Student: A methionine sits between serines in one loop of this target, a bacterial DUF5329 domain-containing protein, and the binder is a nanobody.

The target: MNPFLKLCLFLLLAGFGVQTQAATEVRNEARDIEALIQTVAHLQGATFLRNGSEYTAVKAAEHLRLKWKNAGSRVKTAEQFIDYCATRSSMSGETYRIRLVDGKTVDSAVFLRARLKELRGAPATARPATR

The starting nanobody: QVQLQESGGGLVQAGGSLRLSCAASGRTISIDFYGWFRQAPGKEREFVAAIEVAFGSTKYVDSVKGRFTISRDNSKNTVYLEMNSLKPEDTAVYYCGALAPGTSGSLKPESIEYWGQGTQVTVSS

Folding the sequences together gives this model.
Amino acid sequence: MNPFLKLCLFLLLAGFGVQTQAATEVRNEARDIEALIQTVAHLQGATFLRNGSEYTAVKAAEHLRLKWKNAGSRVKTAEQFIDYCATRSSMSGETYRIRLVDGKTVDSAVFLRARLKELRGAPATARPATR
Amino acid sequence: QVQLQESGGGLVQAGGSLRLSCAASGRTISIDFYGWFRQAPGKEREFVAAIEVAFGSTKYVDSVKGRFTISRDNSKNTVYLEMNSLKPEDTAVYYCGALAPGTSGSLKPESIEYWGQGTQVTVSS
């Protein structure tokens, strides 16, 4: 095997590692946002409080997805998604809230930031770059 | 960029009805809510009614509750204000307003991103 070929292959893998980390970070933001929406969609029995009205988990997830689509390029990170789409009504300024099945009420943004921290503390956030 | 054009204003007798229209064009997919505002002579522009694009949630100022109805036709990108039981106090220039997501929203005029040119409503006794 040509030693020069091994050196070139090693350098290409190192370059891919750096580029893969940047691409993983970009995909992680969109995948994190999707995971947050899915967390909302699967909170069976929870009540979502918006502008004085109550919504099911599925309807709340549909609302978040529409707001994400409408925000377009304004939302580049999962943190921006929470801030711009999931924190408060643009119409009223009222914070979005969740009444959980145990009766506790929490701000939607607080709940989603806690979930985001869980997603980013998982082993997948420490996984090696894709080659 | 969003453009808003109001229509449907005019002169009406007290107790009468009008329907205002607001035709929206441009990048309307990025709008989170539409609102109607009004400005009487010598007064500040005030909130009247709003509708959220996603699921049609509405809000009204107390003085128009039960008399005015805001609605939206997605197929025409048009917002309506049905005004019933009109009073002389409703006389004003009515403005359509719109706001995109990602701002600290409020129903105050200074929070609105896009305005129409306004349509006059005059209610005579």

How should I read the swaps?

Tutor: Every structure and every effect on binding here is computed, not measured. Numbering runs sequentially along each chain, with no antibody scheme. Swaps are always in the binder, and each design is built on and compared with the current lead.

Student: Is F55→G, in CDR2, predicted to be beneficial, detrimental or neutral?

Tutor: Beneficial, and it becomes the current lead. The starting nanobody has no reliable placement, and G55 makes no consistent contact, so contacts don't explain the gain. Removing a bulky ring may simply let the loop fit.

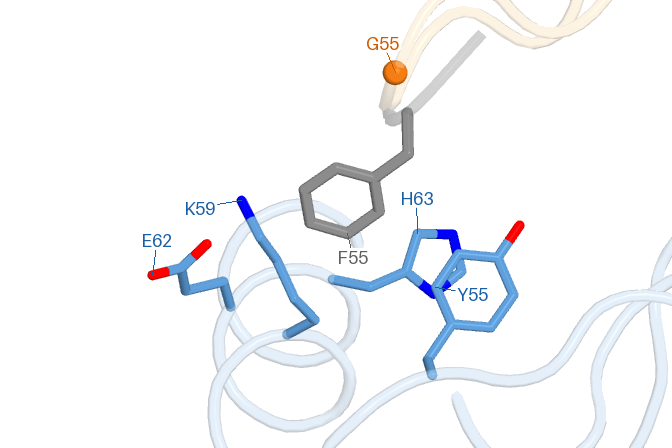
F55→G near target Y55, K59, E62 and H63, with the old side chain gray, the new one orange and target residues blue. Dashes in these pictures mark polar contacts in a single prediction; the text goes by what most predictions agree on, which may be fewer bonds.

Student: Is F33→Y + S106→G + E113→Q predicted to strengthen binding?

Tutor: Yes, it is, and all three carry forward. In CDR1, Y33 rests against target S90 and M91, as phenylalanine does. In CDR3, G106 keeps the backbone hydrogen bond to target S90 and adds one to M91, while Q113 gives up a faint contact with target R74. Binder K59 also settles against that methionine. No single swap can take the credit.

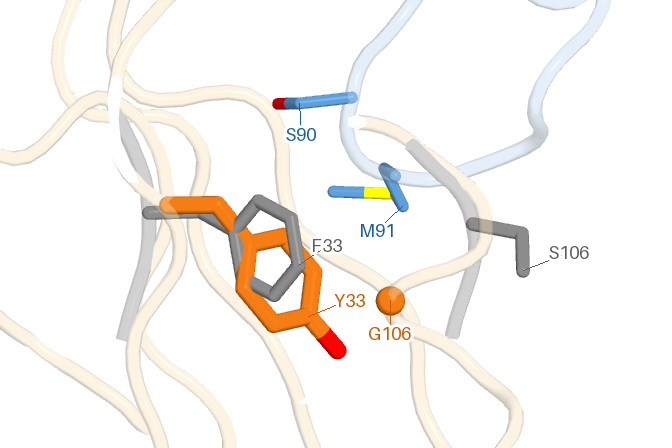
F33→Y and S106→G beside target S90 and M91.

Student: Would G55→K + P101→L + T103→N leave predicted binding unaffected?

Tutor: No, it drops sharply. Binder K55 reaches target Y55 and H63, L101 in CDR3 keeps proline's contact with target A71, and N103 bonds through its backbone to target S90. But binder S30 loses its hydrogen bond to target N70, and binder E52 loses those to N51 and S89. The new contacts may come at the expense of better ones.

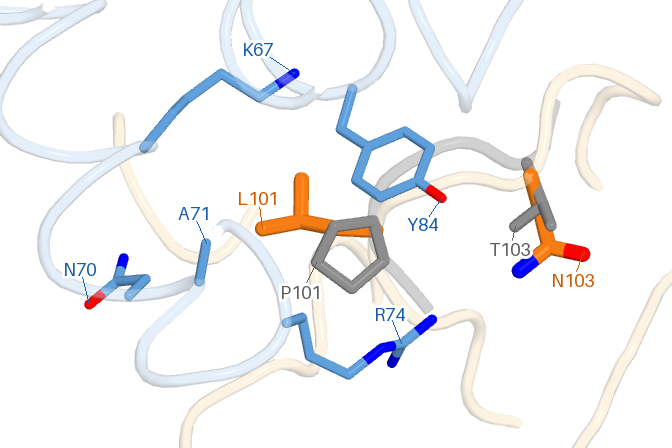
P101→L and T103→N, with target K67, N70, A71, R74 and Y84.

Student: Would you expect Y33→L to loosen the hold?

Tutor: No, the modelled hold tightens, making this the current lead. Leucine covers the same target residues, S90 and M91. Binder E52 shifts from target N51, S89 and M91 to salt bridges with R50 and K67 and a hydrogen bond with H63. A smaller nonpolar side chain probably fits the methionine more comfortably than a ring.

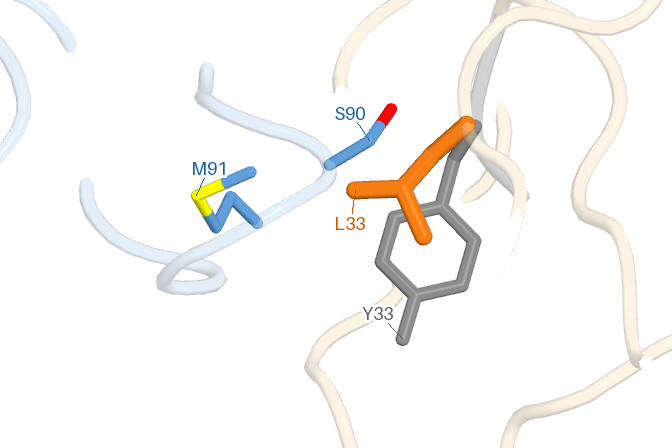
Y33→L next to target S90 and M91.

Student: Weaker or stronger with P101→I?

Tutor: Weaker, by prediction. Isoleucine adds target K67 and Y84 to proline's partners, A71 and R74. Yet binder S30, I31 and V53 all lose contacts with target N70. In this setting, the broader contact seems to pull neighboring loops out of position.

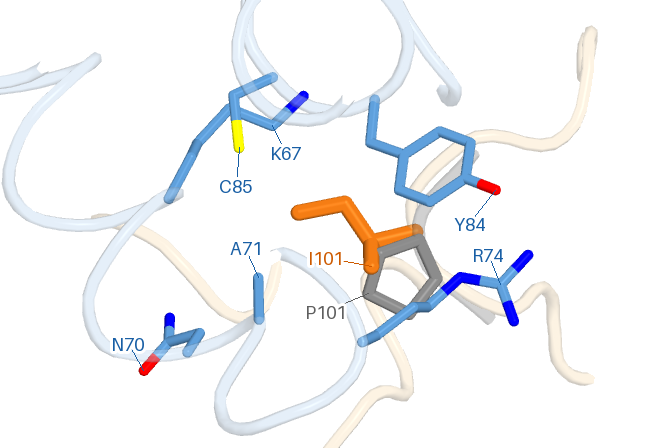
P101→I among target K67, N70, A71, R74, Y84 and C85.

Student: Better, worse or a tie for E52→D + P101→G + S104→L + G106→A?

Tutor: Predicted to be far worse, with no trustworthy placement. In the current lead, E52 pairs with target R50 and K67, P101 meets A71 and R74, S104 grazes R88, and G106 bonds to S90. A shorter acid or the missing proline ring could matter, but the culprit isn't isolated.

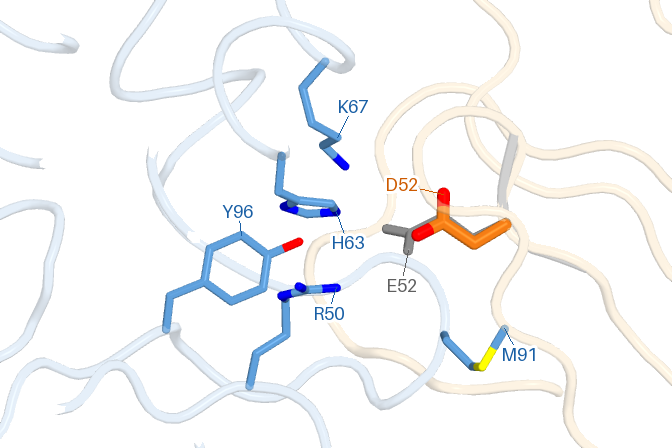
E52→D, with the variant laid onto the earlier pose, near target R50, H63, K67, M91 and Y96.

Student: Which label does the prediction give D32→F + E52→Q + V53→Y + G55→E?

Tutor: Strongly detrimental, and again the placement is uncertain. This removes both binder acids that pair with target K67, along with the hydrogen bond from D32 to target S90. It also enlarges V53, which lies against target N70, and G55, near target L66. Lost charge pairing and crowding are both plausible causes.

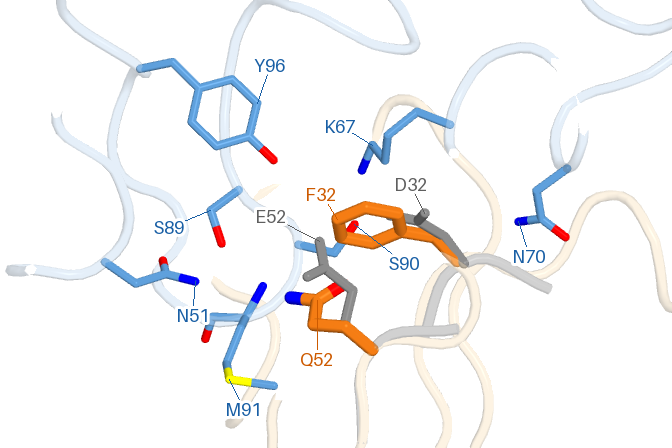
E52→Q and D32→F, with the variant laid onto the earlier pose, near target N51, K67, N70, S90 and M91.

Student: Is I29→V + P101→G + S104→G predicted to bind more strongly?

Tutor: No, it is predicted to bind more weakly. V29, in CDR1, and both glycines only skim the target, so proline's firm contact with target A71 and R74 goes unreplaced. The bond from binder S30 to target N70 and the bridge from E52 to K67 also vanish. Trimming may leave too little to seat the loops.

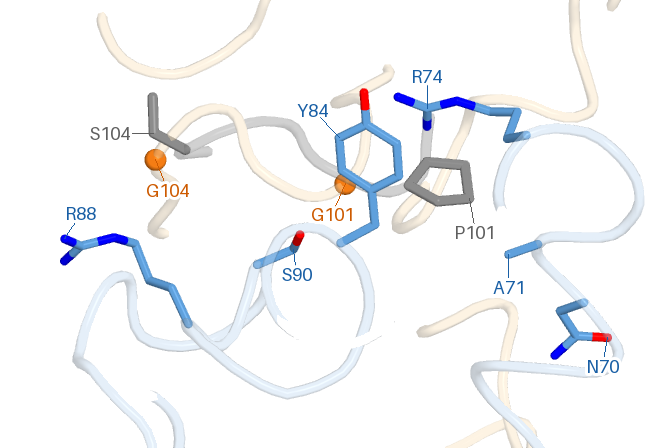
P101→G and S104→G, with target N70, A71, R74, Y84, R88 and S90.

Student: Is binding expected to stay the same with L33→F + I51→V + G106→P?

Tutor: No, it is expected to fall a long way. F33 keeps target S90 but loses M91, as does binder K59, while V51 in CDR2 stays marginal. P106 loses the backbone bond to target S90. Proline has no amide hydrogen to donate and restricts the backbone, which may contribute.

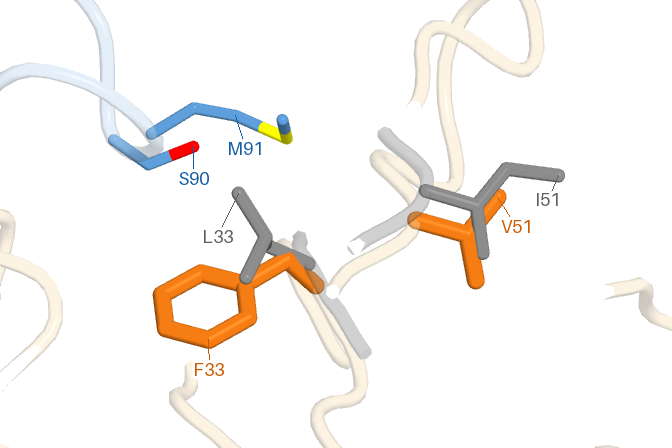
L33→F and I51→V by target S90 and M91.

Student: Should S30→L + S57→K + A100→L + G105→L loosen the grip?

Tutor: Yes, greatly, in the prediction. L30 leans on target R74 instead of bonding to the backbone of N70, and the other new side chains make only glancing contacts. Binder I31 and G106 lose their backbone bonds to target N70 and S90. The combined bulk may keep the backbones apart.

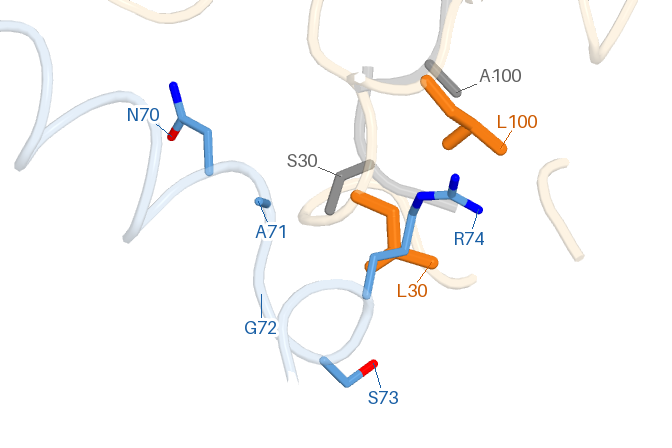
S30→L and A100→L along target N70, A71, G72, S73 and R74.

Student: Is I29→F weaker or stronger?

Tutor: Much weaker, as modelled. Neither side chain touches the target consistently, yet binder G106 loses its bond to target S90. Direct contacts don't explain this, though the ring might reshape CDR1 and shift the binder.

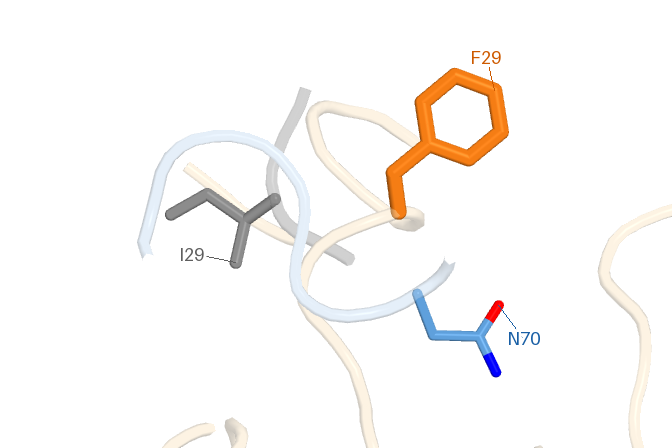
I29→F near target N70, with the old binder laid onto the new pose.

Student: How would you tag S30→D: better, worse or tie?

Tutor: Worse, by a wide predicted margin. Serine donates a hydrogen bond to the backbone of target N70, which a charged aspartate side chain cannot do. D30 lies against target R74 without forming a salt bridge. A nearby positive charge apparently doesn't make up for the lost bond.

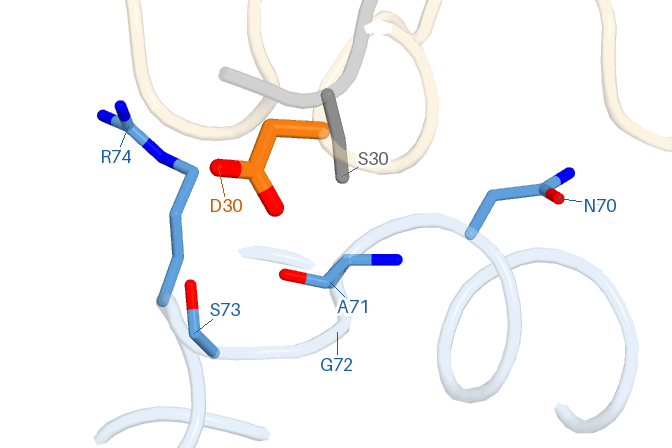
S30→D alongside target N70, A71, G72, S73 and R74.

Student: Beneficial, detrimental or neutral: S30→G + A100→L + P101→I + T103→G?

Tutor: Beneficial in the prediction, and this becomes the current lead. G30 bonds to target N70 backbone to backbone, and binder I29 gains a backbone bond to target R74. L100 presses on R74, which alanine only brushes, and I101 nestles among target K67, A71, Y84 and C85. G103 stays peripheral, and binder E52 lets go of target H63 and K67. Since P101→I alone is unfavorable, its value seems to depend on its neighbors, perhaps on keeping the link to N70.

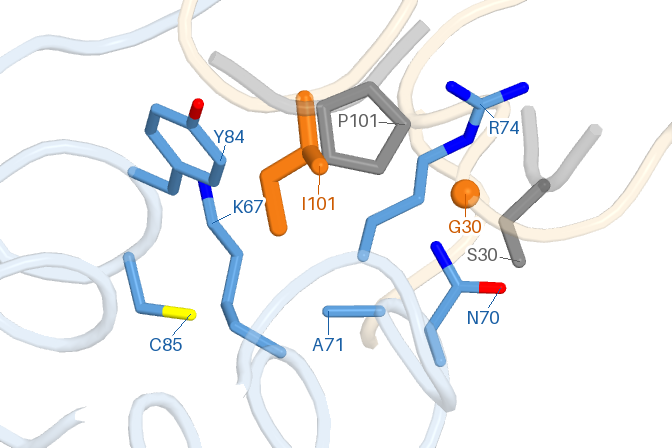
P101→I and S30→G, with target K67, N70, A71, R74, Y84 and C85.

Student: Is I101→L likely to improve predicted binding?

Tutor: No, it is probably neutral, so isoleucine stays. Leucine retains target A71 and Y84 but misses K67 and C85. That suggests either nonpolar shape covers the part of this patch that matters.

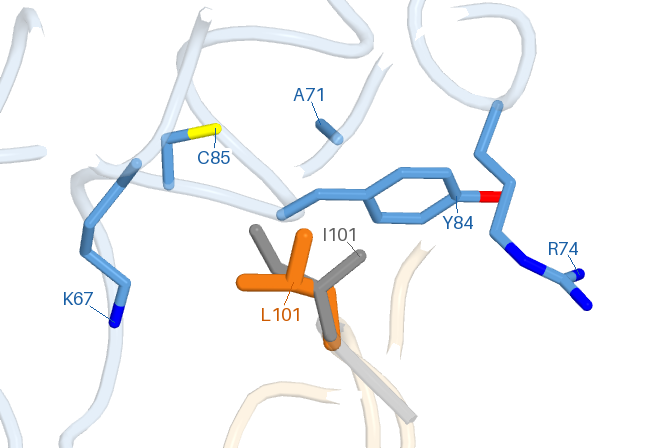
I101→L amid target K67, A71, R74, Y84 and C85.

Student: Would L33→Y + L100→T + G106→R leave the computed affinity as it is?

Tutor: No, it falls steeply. Y33 adds a hydrogen bond to target S89, but T100 hardly reaches target R74, and R106 trades the backbone bond to S90 for contact with G93. Binder I29 also loses R74, and binder A50 loses M91. The hold seems to slip on both sides of the site.

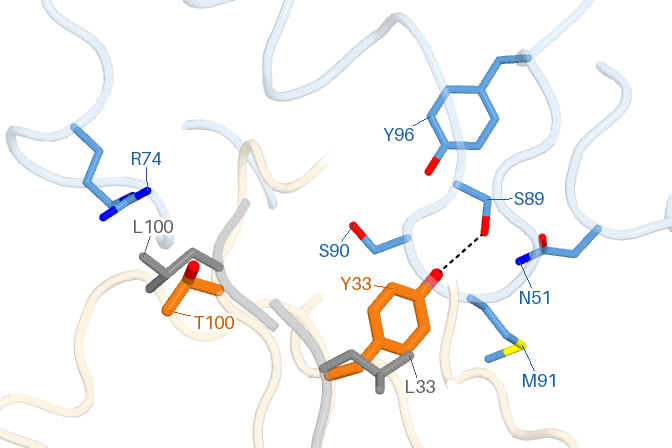
L33→Y and L100→T, with target N51, R74, S89, S90, M91 and Y96.

Student: Do you expect G30→V + D32→W + I101→E + G106→R to loosen the hold?

Tutor: Yes, severely, with no dependable pose predicted. Both glycines that bond to the target backbone gain side chains, the acid facing target K67 disappears, and a charge replaces the nonpolar residue by target A71 and Y84. Any of these could be responsible.

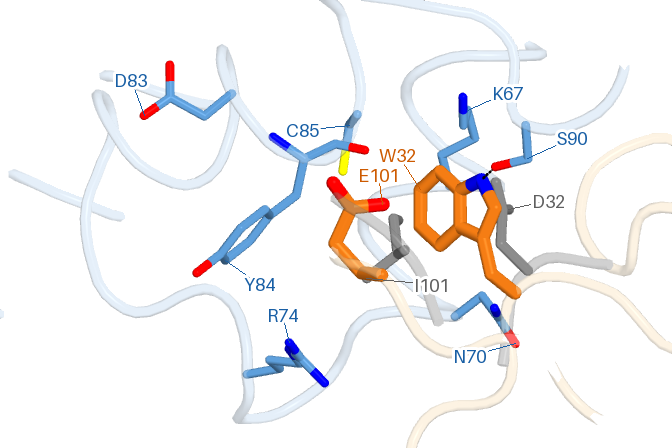
D32→W and I101→E near target K67, N70, R74, D83, Y84, C85 and S90.

Student: Weaker or stronger with G30→S alone?

Tutor: Predicted weaker. Serine bonds to the backbone of target A71 instead of N70 and leans on R74, while binder I29 loses its bond to R74. This isolates a benefit of glycine in the current lead, probably because it lets CDR1 approach the helix closely.

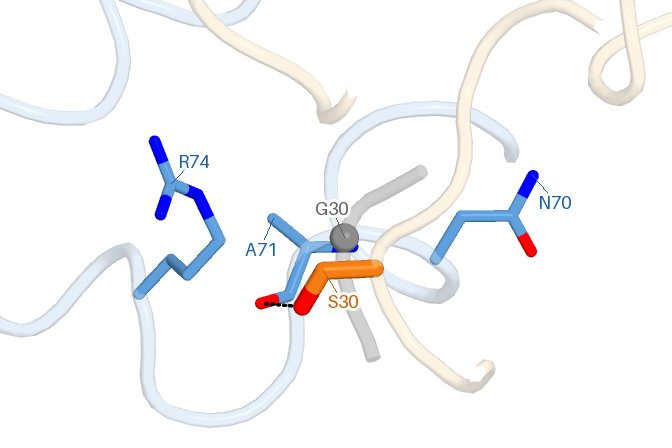
G30→S beside target N70, A71 and R74.

Student: Does D32→W come out better, worse or tied?

Tutor: Far worse, by computation. Tryptophan still hydrogen-bonds to target S90 and touches K67 and C85, but the salt bridge to K67 is gone. Binder I101 also loses its contacts with target K67 and C85. The ring appears to give up a charge pair while crowding a useful neighbor.

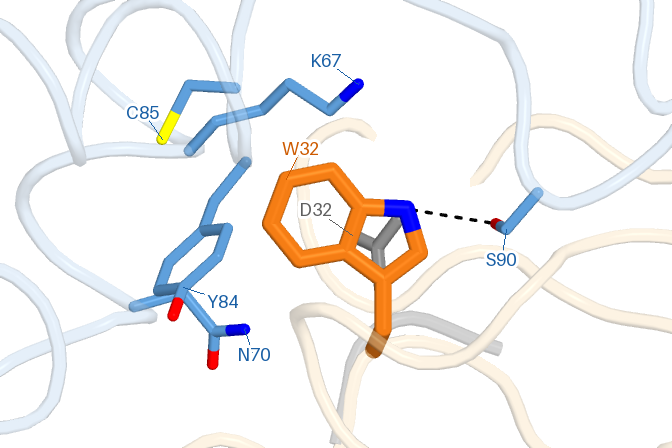
D32→W among target K67, N70, Y84, C85 and S90.

Student: Which design is best overall?

Tutor: The one made by S30→G + A100→L + P101→I + T103→G, which also inherits G55, L33, G106 and Q113. It is predicted to bind far better than the start, with a confidently modelled interface.

Its sequence: QVQLQESGGGLVQAGGSLRLSCAASGRTIGIDLYGWFRQAPGKEREFVAAIEVAGGSTKYVDSVKGRFTISRDNSKNTVYLEMNSLKPEDTAVYYCGALLIGGSGGLKPESIQYWGQGTQVTVSS

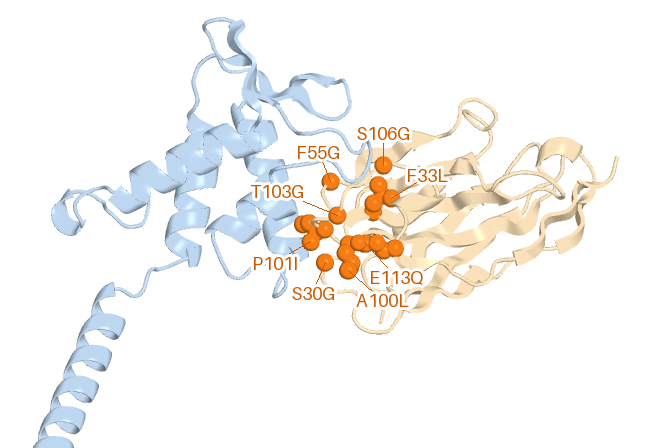
The final complex, with the target pale blue, the binder pale orange and side chains that differ from the start as orange spheres.

Student: So what does this target want from a binder?

Tutor: The predictions favor nonpolar cover for the target's S90 and M91 loop, with leucine at binder position 33 and support from A50, K59, L99 and L107. They favor aspartate at 32, linking target K67 and S90, and isoleucine or leucine at 101, against target A71 and Y84, when accompanied by G30, L100 and G103. Glycines at 30 and 106 suit backbone bonds to target N70 and S90, and glycine also beats phenylalanine at 55.

They disfavor rings at 29 and 32, aspartate at 30, and tyrosine in place of leucine at 33. Replacing G106 or E52 also fares badly, though only combined swaps test that. Above all, avoid extra side-chain contact that costs the bonds to target N70 and S90 or the salt bridge from D32 to K67.